Biochemist: The target is a VOC family protein from Eubacteriales, and the binder is a 91-residue minibinder. These are the starting sequences.
Target: MKIKNYMLVVKDLEKSKDFYWKVLGLRTLADMGIHAVLTGGLALQTEGSFKEFTGKEISYHGNDTEIYFEEDVFDSFVEKLYSMEKIEYVHPVMEHSWGQRVVRLYDPDHHIIEVGENMKTVCRRYLDQGMTMEEIAEKMGIPLKAVKAYAR
Starting binder: GEEEEEEEEIKELKEKQKKTISPEVFQELMRIVTDEVLEAENGSLFSTREDLFEALFKELKKRFSKKGEDVFMVYNKKKEEITIAIFKKEN

The predicted pose of the binder on its target:
Amino acid sequence: MKIKNYMLVVKDLEKSKDFYWKVLGLRTLADMGIHAVLTGGLALQTEGSFKEFTGKEISYHGNDTEIYFEEDVFDSFVEKLYSMEKIEYVHPVMEHSWGQRVVRLYDPDHHIIEVGENMKTVCRRYLDQGMTMEEIAEKMGIPLKAVKAYAR
Amino acid sequence: GEEEEEEEEIKELKEKQKKTISPEVFQELMRIVTDEVLEAENGSLFSTREDLFEALFKELKKRFSKKGEDVFMVYNKKKEEITIAIFKKEN
């Protein structure tokens, strides 16, 4: 069994394509009019077509799913978010006890998006602060071997 | 300009597709396009997106012509985006 892509039902395909491009840098690879395929295996489909295909009503803002993204340059991403007037946050930027910063926001149809800092970057930050690899492994809750791999 | 004329043509074709769409035919199109585009993105089978576009167009045209459907495709080089519309052939 393979995951091929995830599909989100949306009210306005062009608005959602624009959001994912401008906010997350996801390009549209193919646009089929009622369905668009984006980079990374994300897909968008119009509400009307999905109702027709499944016979089911659509409910938004359920808060029961999320898509997690990893950002290599987290500070720049957060600065971009703060420059945008219409971002609706689930919660502000926060730092987990293991040192990773994350933020959650809604897309135009209230699907939850989580963006997290690259864990290799978190490890590098602890190294730059003078922590030993053993201390980092305990702090981040990962095997020492994984810390050594991140440090390379 | 040319980009504005192309965007208007695409809009008209999307409207035509909505009026004539077959759910079963569209889902077949969706499956094929999704597989080809994602495999090209991950696997690098094609040297350029233009090569992917041409290969995909030939495959889709052949497959859906046998089913009485016309396929229209446009490649926007600036956006690196393939646009596809499918609709019933006129007799």
């Amino acid at each position: 069994m393979k995951i091929k892509n995830y599909m989100l039902v949306v009210k306005d395909l062009e608005k959602s394509k624009d959001f994912y491009w401008k906010v997350l840098g996801l390009r549209t690879l193919a646009d089929m009019g009622i369905h668009a395929v984006l980079t990374g295996g994300l897909a968008l489909q119009t509400e009307g077509s999905f109702k027709e295909f499944t016979g089911k009503e659509i409910s938004y803002h359920g808060n029961d799913t999320e898509i997690y993204f990893e950002e290599d340059v987290f500070d720049s991403f957060v600065e971009k978010l703060y420059s945008m007037e219409k971002i609706e946050y689930v919660h502000p930027v926060m730092e987990h006890s293991w040192g990773q910063r994350v933020v959650r926001l809604y897309d135009p149809d209230h699907h939850i998006i989580e963006v997290g800092e690259n864990m290799k970057t978190v490890c590098r930050r602890y190294l730059d602060q003078g922590m030993t690899m053993e201390e980092i492994a305990e702090k981040m809750g990962i095997p020492l071997k994984a810390v050594k791999a991140y440090a390379r | 300009g040319e980009e504005e004329e192309e965007e208007e043509e695409i809009k008209e074709l999307k409207e035509k597709q909505k009026k004539t769409i077959s759910p079963e035919v569209f889902q077949e199109l969706m499956r094929i396009v999704t597989d080809e585009v994602l495999e090209a993105e991950n696997g690098s089978l094609f040297s350029t997106r233009e090569d992917l576009f041409e290969a995909l167009f030939k495959e889709l045209k052949k497959r859906f012509s046998k089913k009485g459907e016309d396929v229209f495709m446009v490649y926007n080089k600036k956006k690196e985006e393939i646009t596809i519309a499918i609709f019933k052939k006129e007799n």
Where does the binder sit?

Structural biologist: It covers a mixed patch of the target. M32, I34, H35 and F53 offer greasy and aromatic surface, L29 to D31 form a strand edge, and K4, K17, R27 and D31 bring charge. The binder's helix 2 lays F26, L29, M30 and V33 over the greasy part. Its strand 2 pairs through the backbone of I82 and I84 with the target's L29 and D31. Around them, binder K14 reaches target E14 and D31, D35 reaches K4, and E81 reaches K17. Structures and outcomes here are all computed, not measured, so any effect on binding is a prediction that may be wrong.

Biochemist: Start with helix 3. What does R49D do?

Structural biologist: The mutant ties with the starting design by the score, so R49 stays. In the model, R49 only grazes the target's L29, while D49 forms a salt bridge with the target's R27. Nearby, binder L38 loses its contact with target V37 as binder V37 picks one up. The new charge pair probably adds little at this edge.

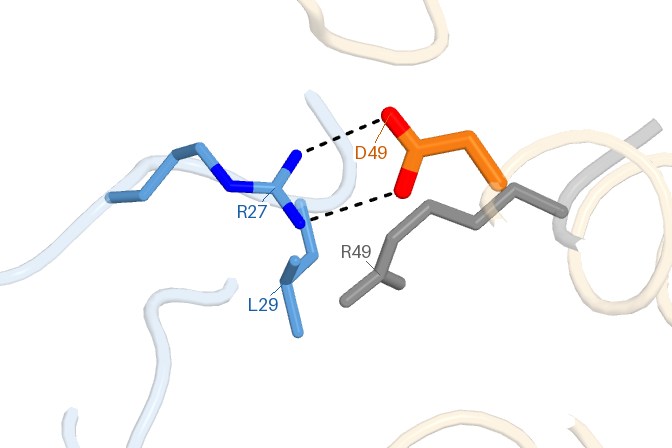
Close-up of R49D, with the old side chain in gray, the new one in orange, and the target's R27 and L29 in blue. In every panel, a dashed line is a polar contact in that particular model; the text counts only contacts that most of the models share.

Biochemist: Now strand 2, facing M32. What about I84V?

Structural biologist: No real change is predicted, and I84 is kept. V84 still has its backbone H-bond with the target's D31, but the shorter side chain no longer touches M32. Binder T34 and V37 both gain contact with target V37, which may help offset that loss.

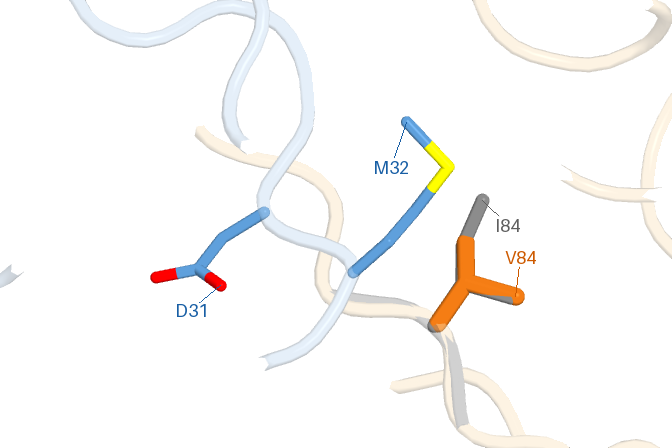
Close-up of I84V, with the target's D31 and M32.

Biochemist: And a smaller side chain at the same position, I84A?

Structural biologist: This one underperforms the running best in silico, so it is dropped. As with valine, the backbone H-bond to D31 survives and the M32 contact goes. Since valine holds level without that contact, its loss alone can't be the explanation. Alanine's still smaller side chain may simply bury too little surface.

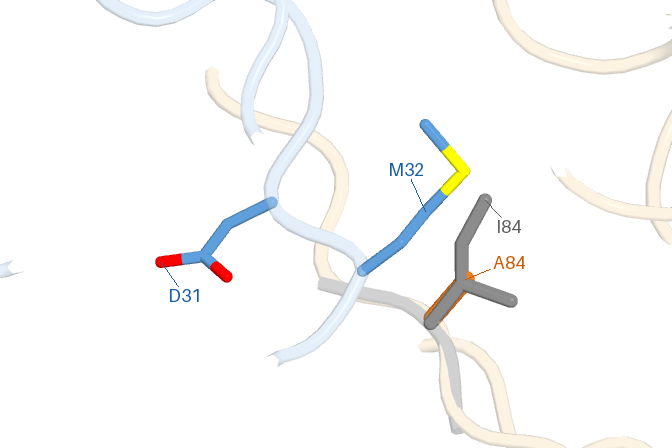
Close-up of I84A, with the target's D31 and M32.

Biochemist: Back to helix 2. Does E41L change anything?

Structural biologist: It is expected to be a weaker binder, and E41 remains. Both side chains lie against the target's L29, so the leucine wins no new partner of its own. Binder L38 shifts from target V37 to K4. These contacts don't clearly explain the drop.

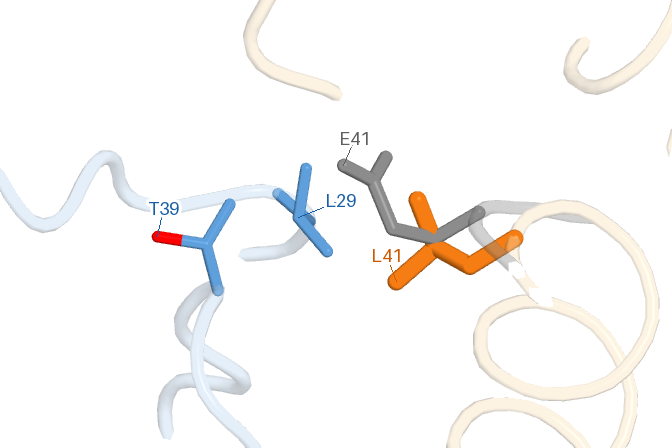
Close-up of E41L, with the target's L29 and T39.

Biochemist: What about E54N, on helix 3?

Structural biologist: It scores on a par with the running best, which stays as it is. Neither E54 nor N54 has a steady contact with the target, so a flat result is unsurprising.

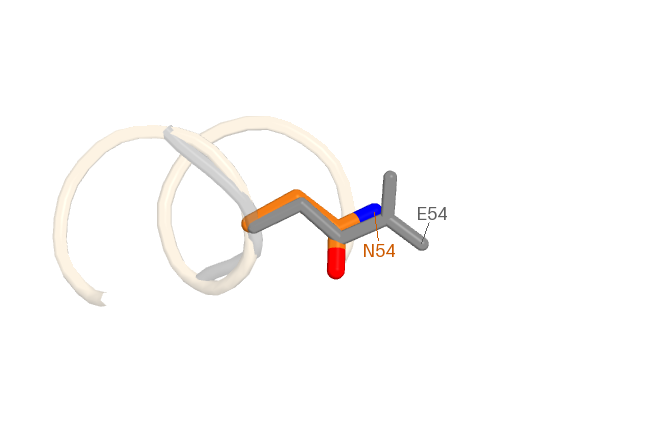
Close-up of E54N, where no target residue is close enough to be drawn.

Biochemist: At the start of helix 2, how does P23I fare?

Structural biologist: The prediction is neutral, and P23 is retained. Proline and isoleucine both rest on the target's E52 and F53. Binder K18 gains contact with I34, and binder V37 with target V37, without a visible benefit. Either side chain seems greasy enough for this spot.

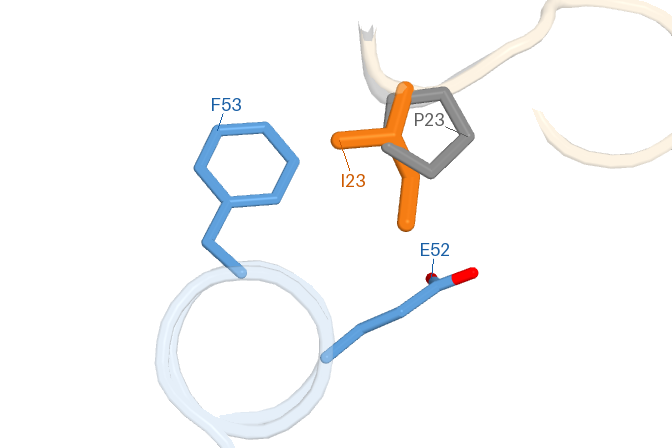
Close-up of P23I, with the target's E52 and F53.

Biochemist: Further along that helix, over H35, what does M30I do?

Structural biologist: The mutant outperforms the starting design in silico and becomes the running best. M30 touches only H35, whereas I30 also reaches M32 and F53. That comes despite losses elsewhere: binder K14 gives up its salt bridge with target E14, and F26 lets go of M32 and H35. The likely reason is that a compact, branched side chain fills this greasy area better.

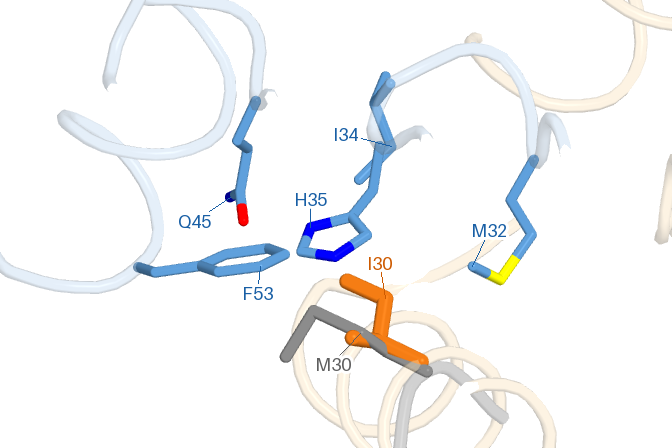
Close-up of M30I, with the target's M32, I34, H35, Q45 and F53.

Biochemist: With I30 carried forward, try its neighbor. What about L29K?

Structural biologist: It is predicted to impair binding badly, so L29 stays. L29 sits against the target's M32. With K29, the model can no longer place the binder with confidence, so there are no new contacts to read. A polar, charged side chain is probably a poor match for the greasy surface at M32.

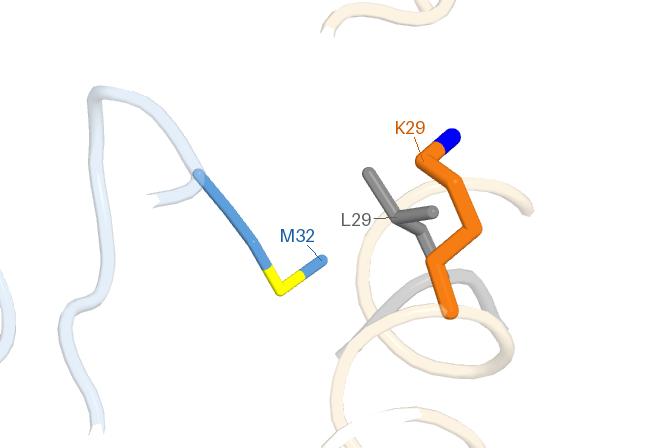
Close-up of L29K, with the target's M32.

Biochemist: On strand 2, E81 faces both a lysine and an aspartate. What happens with E81Q?

Structural biologist: It comes out even with the running best, and E81 is kept. E81 has a salt bridge with the target's K17 but sits near D31, which carries the same charge. Q81 swaps the salt bridge for an H-bond to K17 and rests against T28 and D31. Losing the attraction and the repulsion together may roughly cancel out.

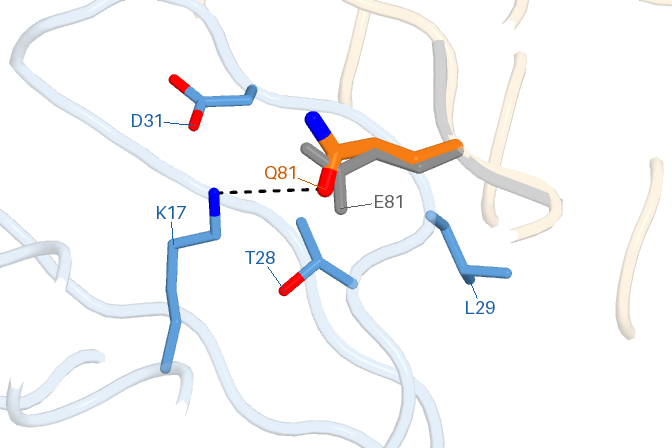
Close-up of E81Q, with the target's K17, T28, L29 and D31.

Biochemist: One residue earlier, what about E80M?

Structural biologist: By the score it is neither superior nor inferior, so E80 remains. In the running best, E80 makes a salt bridge with the target's R27, and M80 lies against the same arginine instead. Greasy contact may make up for the lost charge pair here.

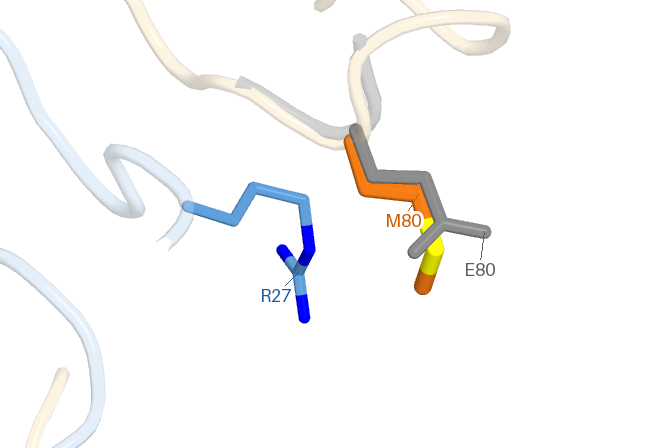
Close-up of E80M, with the target's R27.

Biochemist: Position 29 again, this time with a polar side chain that has no charge: L29Q?

Structural biologist: A much weaker binder is expected, and L29 stays once more. Here too the model finds no placement it can trust. Since glutamine fails as lysine does, charge alone is unlikely to be the problem. Polarity against M32 is the simpler reading.

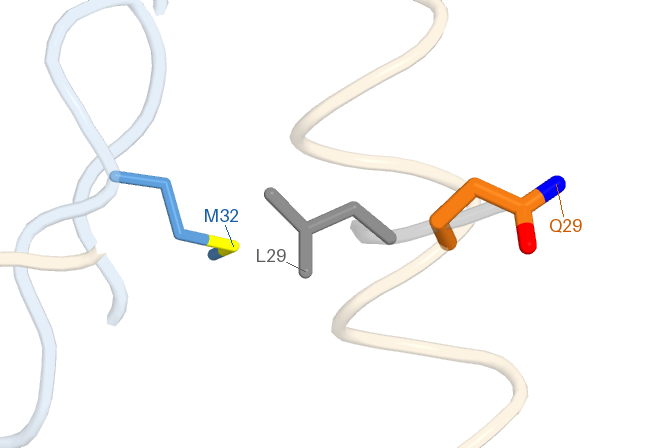
Close-up of L29Q, with the variant laid onto the earlier design's pose and the target's M32 drawn.

Biochemist: Between the two pairing residues of strand 2, what does T83N do?

Structural biologist: It is predicted to improve binding, and N83 joins I30 in the running best. The contacts don't show why. Both T83 and N83 only skim the target's D31. Away from the edit, the binder's K14 side chain gains an H-bond to the backbone of D31, and L38 regains contact with target V37. Those shifts may contribute, but nothing isolates them.

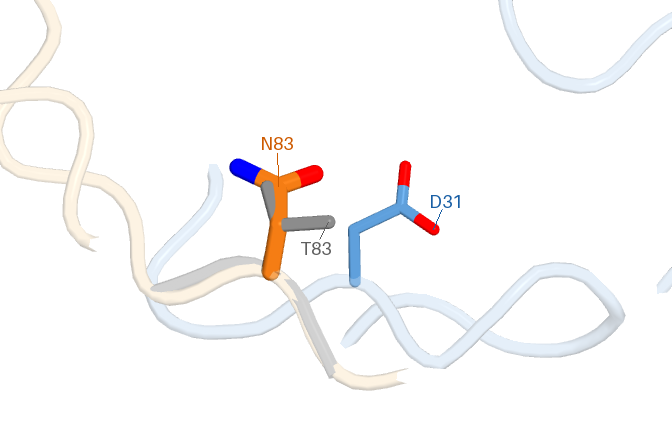
Close-up of T83N, with the target's D31.

Biochemist: Position 80 in this new background: E80Q?

Structural biologist: The two designs are level in silico, so E80 is kept. With N83 present, E80 no longer shows its salt bridge with R27 and just brushes T28 and L29. Q80 brushes those two plus R27. With contacts this light, the side chain's charge probably matters little.

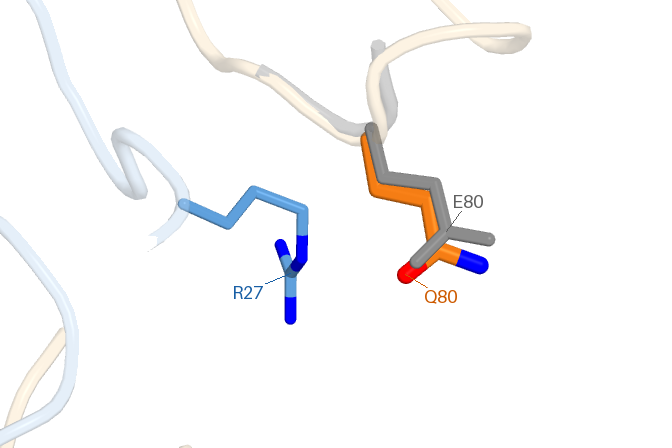
Close-up of E80Q, with the target's R27.

Biochemist: On helix 2, can L38Q hold on near K4?

Structural biologist: It matches the running best by the score, without replacing it. L38 rests on the target's K4, N5 and V37. Q38 keeps only K4, adding an H-bond to it. Binder V37 picks up target V37, while E41 touches T39 and forms an H-bond to the backbone of G40. The polar gains may balance the lost greasy contact.

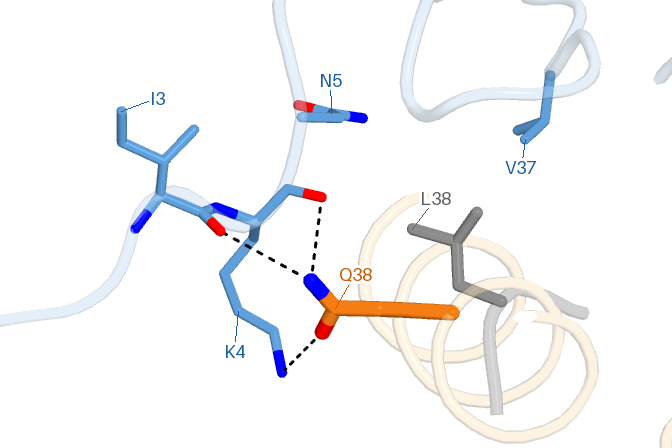
Close-up of L38Q, with the target's I3, K4, N5 and V37.

Biochemist: Valine and alanine are covered at position 84. What about a larger, aromatic side chain, I84F?

Structural biologist: It is inferior by a wide margin in the predictions, and I84 stays. F84 keeps the backbone H-bond with D31 and the M32 contact, and even adds A30. Binder L38 loses target V37. More contact at the site itself doesn't help, so the ring may be too bulky for the space beside the strand.

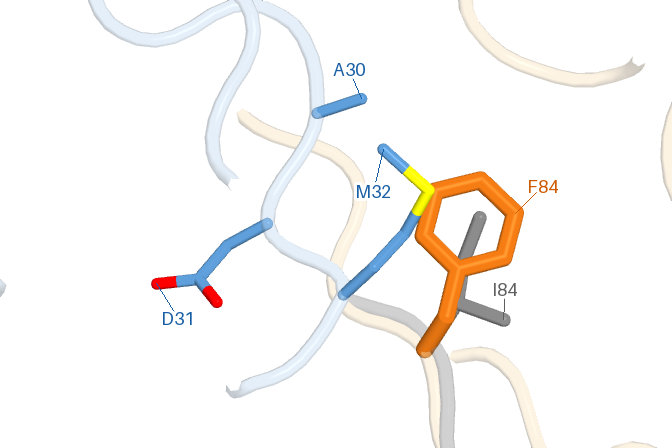
Close-up of I84F, with the target's A30, D31 and M32.

Biochemist: So which design comes out on top?

Structural biologist: The one carrying M30I/T83N. It is expected to be a far stronger binder than the starting design, and its modelled interface is confident.
Final binder: GEEEEEEEEIKELKEKQKKTISPEVFQELIRIVTDEVLEAENGSLFSTREDLFEALFKELKKRFSKKGEDVFMVYNKKKEEINIAIFKKEN

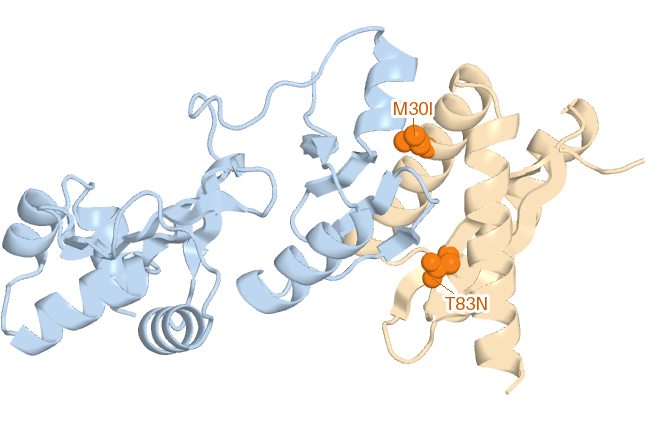
The whole final complex, with the target in pale blue, the binder in pale orange, and the side chains that differ from the start as orange spheres.

Biochemist: What does this target want from a binder, then?

Structural biologist: Above all, the predictions favor a greasy helix face over M32, H35 and F53. Position 29 should stay leucine, since both polar replacements fail badly. At position 30, isoleucine is preferred to methionine. F26 and V33 belong to the same face, though neither is tested.

On the strand, the predictions favor a mid-sized aliphatic at 84. Isoleucine and valine are level, alanine is too small, and phenylalanine is much worse. Asparagine is favored over threonine at 83, for reasons the contacts leave open.

Charge needs more care. K14 near D31 and D35 near K4 look well matched, but neither is tested. At 81, glutamate and glutamine do equally well opposite K17. Position 41 favors glutamate over leucine, so extra grease isn't always welcome.

Positions 23, 38, 49, 54 and 80 tolerate the changes tried. What to avoid is a polar side chain at 29, and either a tiny or a bulky aromatic one at 84.